# Reading a nanobody interface on the toxin RelE

The surface this nanobody covers on RelE, an addiction module toxin from the Parcubacteria group, is a stretch of β-strands bordered by loops and helices. Leucines and isoleucines give it a hydrophobic character, with histidines, charged residues and a tyrosine nearby.

Target sequence: MIVLRTRQFTKKLPKLPPHIRVALAERLRLFTKEPRHLLLNDHALHGEWLHLRSINITGDYRLIYEVLDDGIVRLIDVDTHHNLYGS

Starting nanobody: QVQLVESGGGLVQPGGSLRLSCAASGFDFVDHYMTWVRQAPGKGPEWIAVIFPNGTTSRTDSTKGRFTISRDNAKNTLYLQMTSLKPEDTALYYCAKLNGEPFDIKYRGPGTQVTVSS

Computed backbone of the complex, before any changes:
């Protein structure tokens, strides 16, 4: 699996709480090895016509990523459920 | 209350260009994911592109890079620049505020018609 990052995603990493950065690293390692692992709760954000997907980082934090091609993903954003998806 | 109003549609010849606008009010525009969706007669909605609060964009392959989503947060306005228009691009185009997990398009404008014909 090739994992790309947007510039904006990379800029956000040092601003995350330290325990979230550790959890993110752990979940990304799991994602590259077992993308369907139950802890990740990997799911599409909008049906068949949307390339955007989400995985769980903690109980509250989510990672949004985009599928670019078979085996190629681009990390888009990471934040709390509330901040990413609104009310 | 959320209000979204599209403009800029019309009749255009194949190969032409249009720029659609979406004026937004009633929510913190800068903090929200925004999208353009189109719906041709007799078809379900088709997602065109999304723009994230951080400025990142994602788009469908079906337009083959001919359409570009952008936003002007100072004017609370979303844009869709369309080029090299084809008859199959004929549809009602509407913007939406993405909400929820999974995303829904419940908060959307009435749309602006784009018709590509000779």
């Amino acid at each position: 699996m090739i994992v790309l990052r947007t510039r904006q995603f990379t800029k956000k990493l040092p601003k995350l709480p330290p325990h979230i950065r550790v959890a993110l690293a752990e979940r990304l390692r799991l994602f590259t090895k077992e993308p369907r692992h139950l802890l990740l709760n990997d799911h599409a954000l909008h049906g068949e016509w949307l390339h955007l997907r989400s995985i769980n980082i903690t109980g509250d934090y989510r990672l949004i990523y985009e599928v670019l091609d078979d085996g190629i993903v681009r990390l888009i954003d990471v934040d709390t459920h509330h901040n990413l998806y609104g009310s | 209350q959320v209000q979204l109003v599209e403009s800029g549609g019309g009749l255009v010849q194949p190969g032409g260009s249009l720029r659609l606008s979406c004026a937004a009010s009633g929510f913190d525009f800068v903090d929200h994911y925004m999208t353009w969706v189109r719906q041709a007669p007799g078809k379900g909605p088709e997602w065109i592109a999304v723009i994230f609060p951080n400025g990142t964009t994602s788009r469908t392959d079906s337009t083959k890079g001919r359409f570009t989503i952008s936003r002007d947060n100072a004017k609370n306005t979303l844009y869709l620049q369309m080029t090299s228009l084809k008859p199959e691009d004929t549809a009602l185009y509407y913007c939406a505020k993405l909400n929820g997990e999974p995303f829904d398009i419940k908060y959307r404008g009435p749309g602006t018609q784009v018709t590509v014909s000779s």

Numbering is sequential along each chain and follows no antibody scheme. Initially, the binder's CDR2 loop lies against target L52, I64 and I76, CDR3 meets target H43, L45 and Y85, and framework W47 rests on the target loop around W49.

All structures and outcomes here are computed, so each verdict comes from a prediction and none from an assay. Each mutant is compared with the parent sequence, meaning the best design up to that point.

## T57V and F103L

With T57V in CDR2 and F103L in CDR3, the mutant scores about level with the parent sequence, which is retained. Both positions hydrogen-bond through their backbones, 57 to target R74 and 103 to target L45, and these bonds survive. Leucine still packs against target L45 but loses Y85. Elsewhere, binder W47 gains contact with target H46, while binder Y33 leaves target I64.

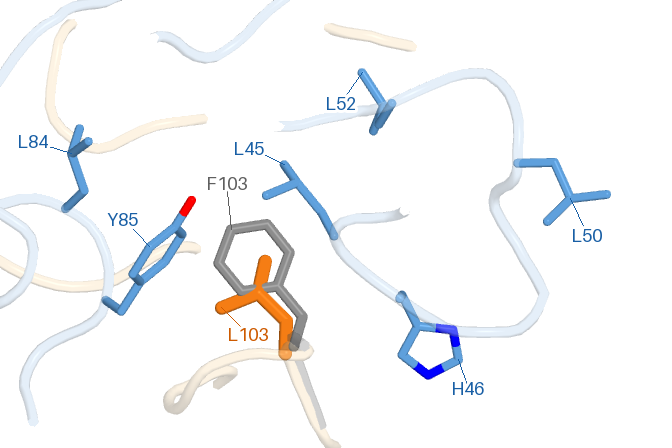
F103L near target L45, L52 and Y85, with the old side chain gray, the new one orange and target residues blue. Dashes in these pictures mark polar contacts in a single prediction; a bond that most other predictions lack is treated as absent in the text.

## G100F

G100F in CDR3 scores below the parent sequence. The glycine makes a backbone-to-backbone hydrogen bond with target Y85, whereas the mutant has no reliably predicted placement. Glycine can adopt backbone angles that other residues resist, and this bond may depend on that freedom.

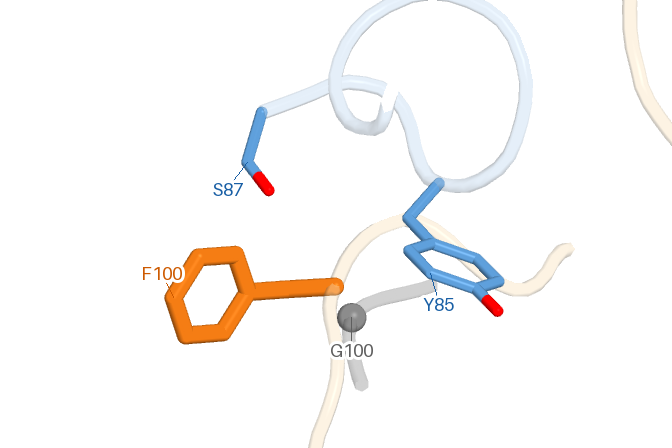
G100F beside target Y85 and S87.

## G100F and P102Y

Pairing G100F with P102Y also scores below the parent sequence. Originally, binder G100 bonds to target Y85 and binder P102 rests on target L45. The new contacts are uncertain, and tyrosine shows no sign of compensating for the glycine substitution.

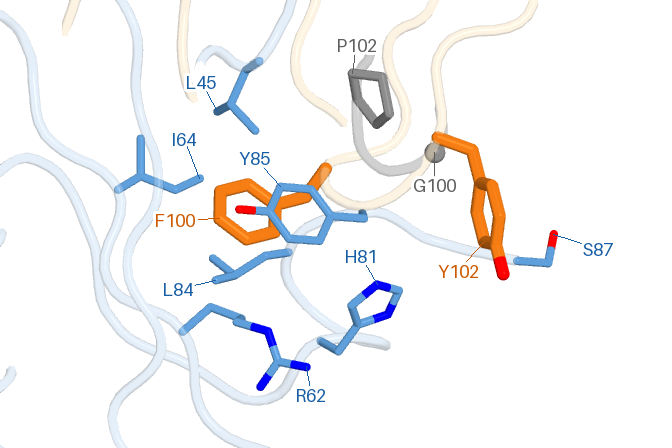
G100F and P102Y laid onto the parent pose, near target L45, H81 and Y85.

## T56R and F103H

The mutant carrying T56R and F103H falls far below the parent sequence. Binder T56 hydrogen-bonds to target Q8 and touches I76, while binder F103 covers target L45 and Y85. No dependable arrangement emerges afterward. Either a long, charged arginine or a more polar ring could disturb this packing.

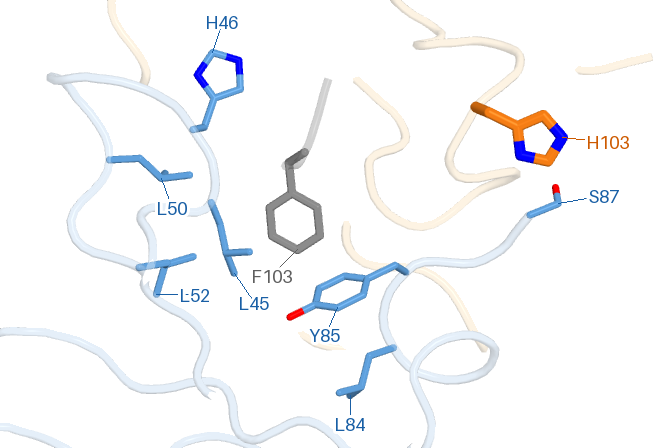
F103H overlaid on the parent pose, among target L45, L52 and Y85.

## N99S

Changing CDR3 by N99S gives a score below the parent sequence. The asparagine only grazes target Y85, G86 and S87, yet the serine mutant cannot be placed with confidence. Such light contacts do not explain the loss, though an effect on loop shape is possible.

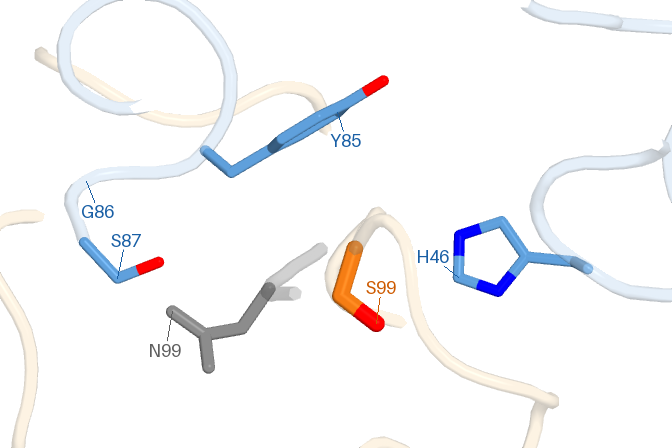
N99S with target Y85, G86 and S87.

## P53G

P53G in CDR2 scores above the parent sequence and is carried forward. Neither residue holds a steady contact with the target, but other positions adjust. Binder Y33 gains a hydrogen bond to target D77, and binder W47 bonds to and packs against target H46, while binder F52 loses target I64. Removing proline's backbone restraint may let the loop settle more favorably.

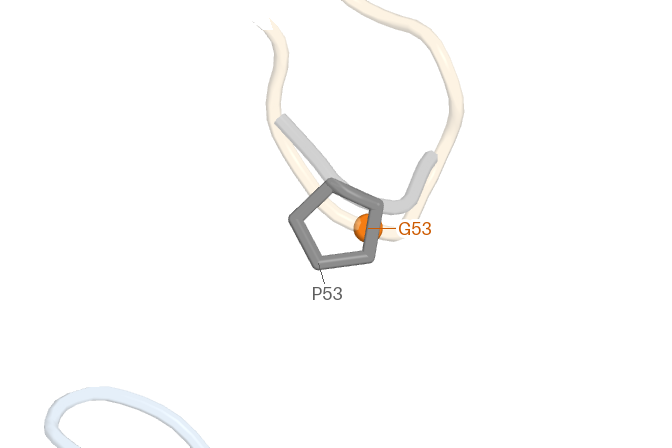
P53G, with no target residue close enough to be drawn.

## Y33H and N54R

Together, Y33H in CDR1 and N54R in CDR2 score above the parent sequence, and both are kept. Histidine trades tyrosine's packing on target I64 and L84, and its bond to D77, for a hydrogen bond to the target L84 backbone. Arginine stays against target Q8 but lacks asparagine's bond to the target I76 backbone.

Binder F52 also regains target I64, and binder T56 gains hydrogen bonds to target Q8. These neighbors may account for the improvement, which cannot be assigned to either mutation alone.

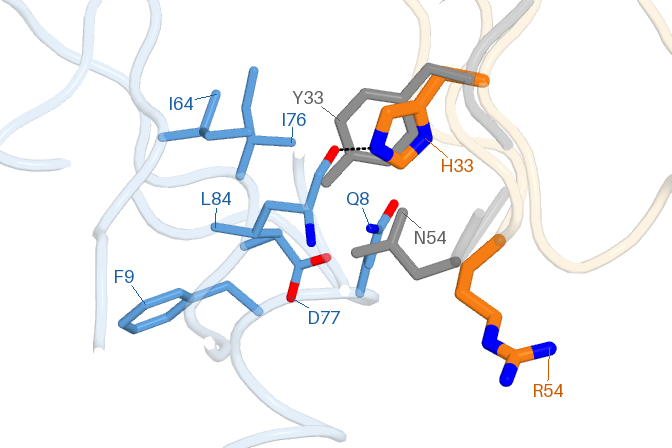
Y33H and N54R with target Q8, I64, I76, D77 and L84.

## F52L and P102I

F52L with P102I lands far below the parent sequence. The ring of binder F52 spans target L52, I64 and I76, and binder P102 meets target L45. The mutant's placement is unresolved. Both replacements are hydrophobic, which suggests that shape or backbone geometry matters at one or both positions.

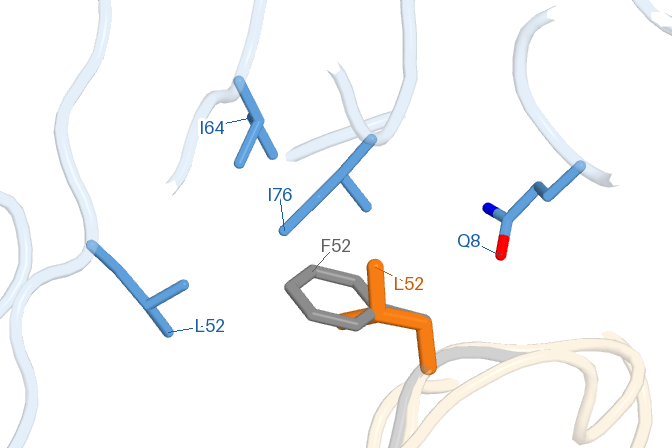
F52L laid onto the parent pose, facing target L52, I64 and I76.

## S58R

The CDR2 mutation S58R scores far below the parent sequence. Serine hydrogen-bonds to target E66 and lies against L52. Arginine might seem a natural partner for glutamate, but the prediction finds no convincing complex. Its length may be unsuited to a partner already within serine's reach.

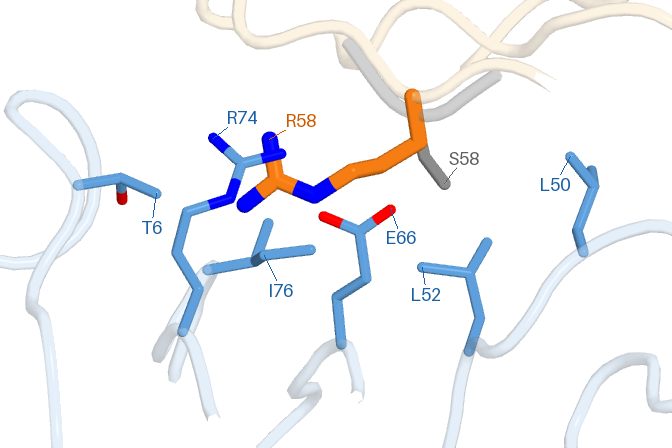
S58R overlaid on the parent pose, near target L52, E66 and R74.

## E101I and F103V

Combining E101I and F103V drops the score far below the parent sequence. Binder E101 hydrogen-bonds to target H43 and H81, which an isoleucine side chain cannot do. Valine has less reach than binder F103 for covering target L45 and Y85. Either loss could matter, and there is no trustworthy mutant structure to inspect.

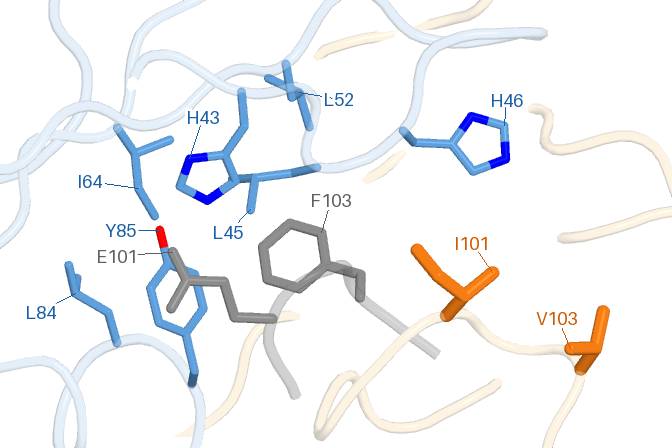
E101I and F103V laid onto the parent pose, with target H43, L45 and Y85.

## P102F

On its own, P102F scores far below the parent sequence. Proline sits against target L45, while phenylalanine leaves the binder without a well-defined position. The compact proline probably helps shape CDR3 between two hydrogen-bonding residues, where a large ring may not fit.

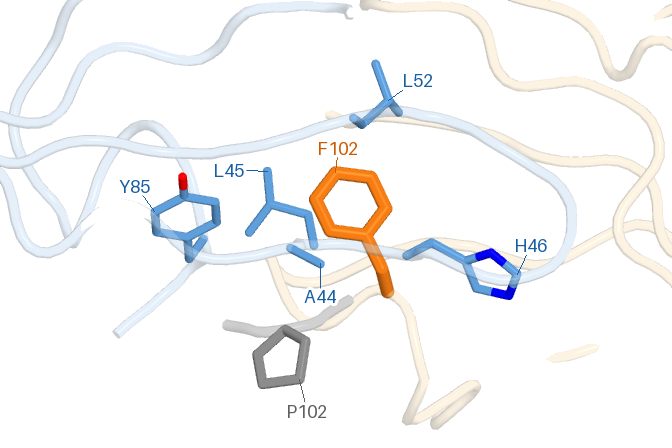
P102F overlaid on the parent pose, beside target A44, L45 and H46.

## F103Y

F103Y puts the mutant far below the parent sequence. Tyrosine keeps the backbone bond to target L45 and the packing against L45 and Y85, so the contacts do not explain the drop. One possibility is that the added hydroxyl is costly to bury in hydrophobic surroundings.

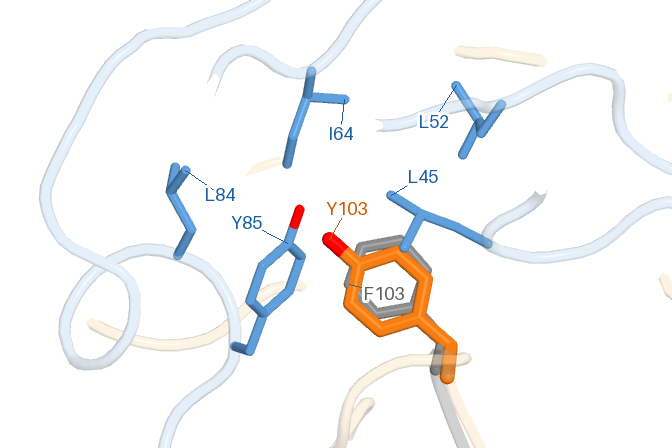
F103Y among target L45, L52, I64, L84 and Y85.

## T56I and F103L

The pair T56I and F103L scores far below the parent sequence. Isoleucine lacks the hydroxyl that binder T56 offers target Q8, and leucine removes the ring lying against target L45 and Y85. The resulting contacts are uncertain. Because F103L is tolerated alongside T57V, suspicion leans toward T56I, although that comparison involves a different parent sequence.

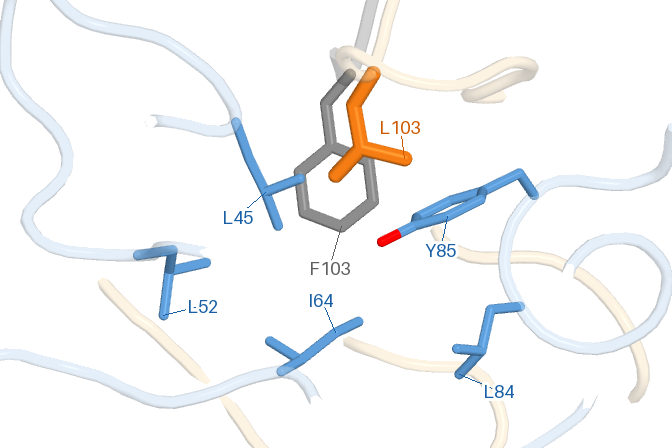
F103L with target L45, L52 and Y85.

## G100N

With G100N, the score ends up far below the parent sequence. Glycine's backbone bond to target Y85 gives way to an unreliable pose. Since polar asparagine and hydrophobic phenylalanine both lower the score, the difficulty may lie in having a side chain here at all.

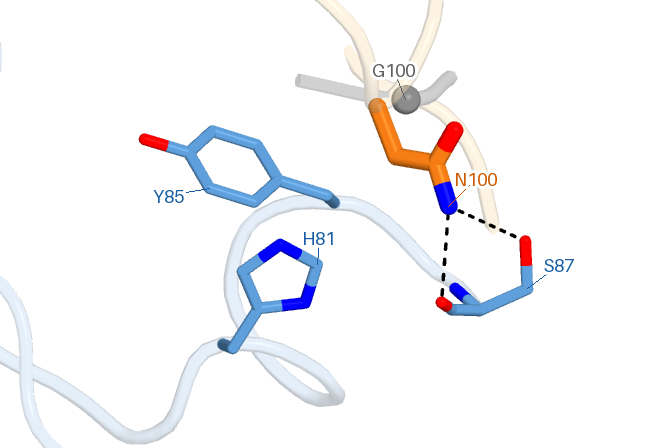
G100N near target H81, Y85 and S87.

## H33P and F52V

H33P plus F52V scores far below the parent sequence. Proline cannot reproduce histidine's bond to the target L84 backbone, and valine is probably too short to span target L52, I64 and I76. The mutant has no clear docking geometry, and the two effects cannot be separated.

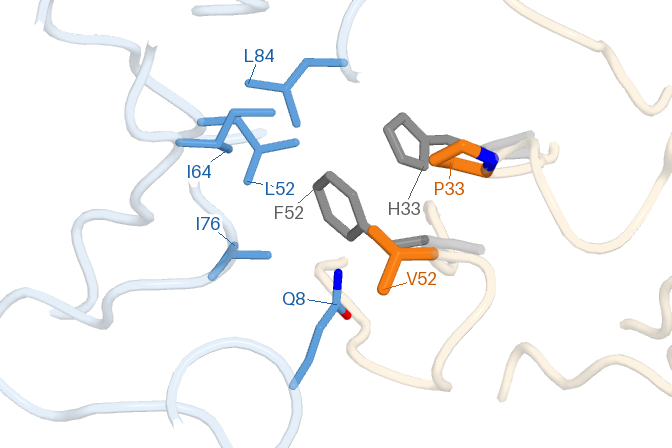
H33P and F52V laid onto the parent pose, with target L52, I64, I76 and L84.

## T56I and R59G

Making T56I and R59G in CDR2 leaves the mutant far below the parent sequence. Isoleucine packs against target T6, Q8 and I76, but threonine's hydrogen bonds to Q8 disappear. Binder R59 only brushes target L50 and E66, and glycine retains just the light L50 contact. Binder P45 and T60 also lose their bonds to target W49. Both T56I mutants fare poorly, consistent with a need for the hydroxyl, though neither isolates it.

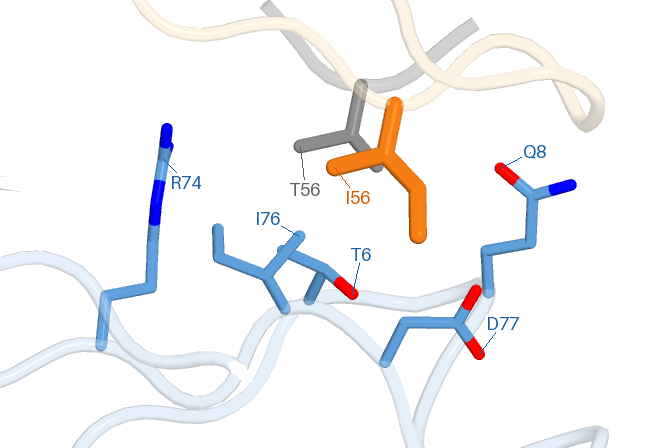
T56I beside target T6, Q8 and I76.

## R54G

R54G scores far above the parent sequence and is carried forward. Arginine packs against target Q8, whereas glycine hardly reaches it, and binder S58 also loses its contact with target L52. These losses do not explain the gain. Glycine may ease the CDR2 turn or spare the cost of confining a long, charged side chain.

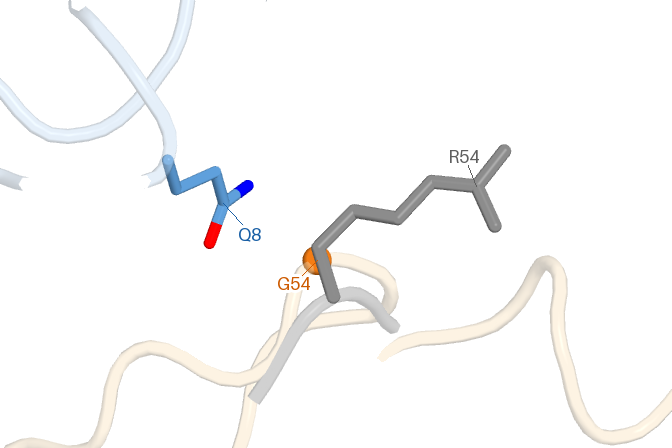
R54G next to target Q8.

## S58W and E101T

A mutant with S58W and E101T scores far below the parent sequence. Tryptophan keeps a hydrogen bond to target E66 and adds packing against L50, L52, E66 and I76. Threonine still touches target L45 and Y85 but loses glutamate's bonds to target H43, S54 and H81.

The binder also shifts, bringing its H33 against target Y85 and breaking the bond from its W47 to target H46. Added packing apparently fails to offset the lost polar network, though tryptophan's bulk could itself contribute to the drop.

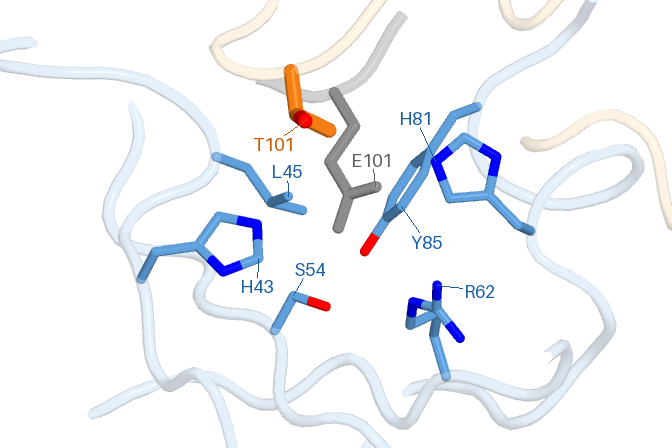
E101T with target H43, S54, H81 and Y85.

## G100S and P102S

The mutations G100S and P102S take the score far below the parent sequence. Neither glycine's bond to target Y85 nor proline's packing on target L45 can be confirmed in the uncertain mutant complex. Even small replacements may upset a loop that combines glycine's flexibility with proline's rigidity.

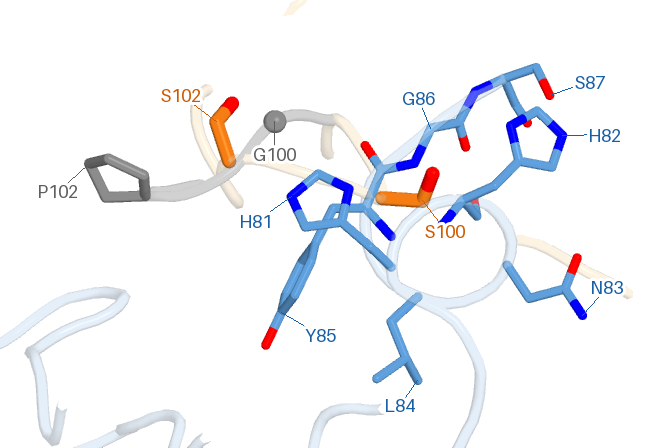
G100S and P102S overlaid on the parent pose, near target H81, L84 and Y85.

## The resulting design

The best design in the series carries Y33H, P53G and N54G, the last by way of arginine. It scores far above the starting nanobody, and its interface is predicted with confidence.

Final sequence: QVQLVESGGGLVQPGGSLRLSCAASGFDFVDHHMTWVRQAPGKGPEWIAVIFGGGTTSRTDSTKGRFTISRDNAKNTLYLQMTSLKPEDTALYYCAKLNGEPFDIKYRGPGTQVTVSS

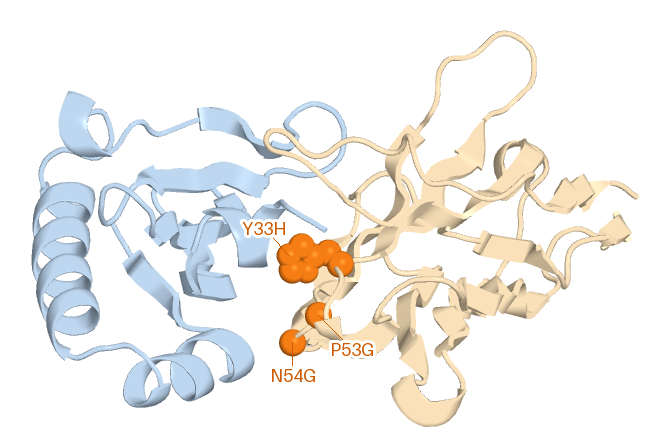
The whole final complex, with the target pale blue, the binder pale orange and side chains that differ from the start as orange spheres.

## What RelE wants from a binder

In CDR3, the predictions favor glycine at 100 for the backbone bond to target Y85, glutamate at 101 for target H43, S54 and H81, and proline at 102 against target L45. Position 103 suits a nonpolar side chain. Phenylalanine there covers target L45, L52 and Y85, and leucine is tolerated in one pairing. Asparagine is preferred to serine at 99.

In CDR2, they favor phenylalanine at 52 over target L52, I64 and I76, with small hydroxyl-bearing residues at 56 and 58 for target Q8 and E66. Glycine does best among the residues tried at 53 and 54, despite making little contact. Around these loops, binder H33 bonds to the target L84 backbone, and binder W47 covers target H46, W49 and L50.

The predictions argue against a side chain at binder position 100, an aromatic ring at 102, tyrosine at 103 and arginine at 58. Paired mutations also caution, less directly, against shrinking binder F52 or removing the hydrogen-bonding groups of binder T56 and E101.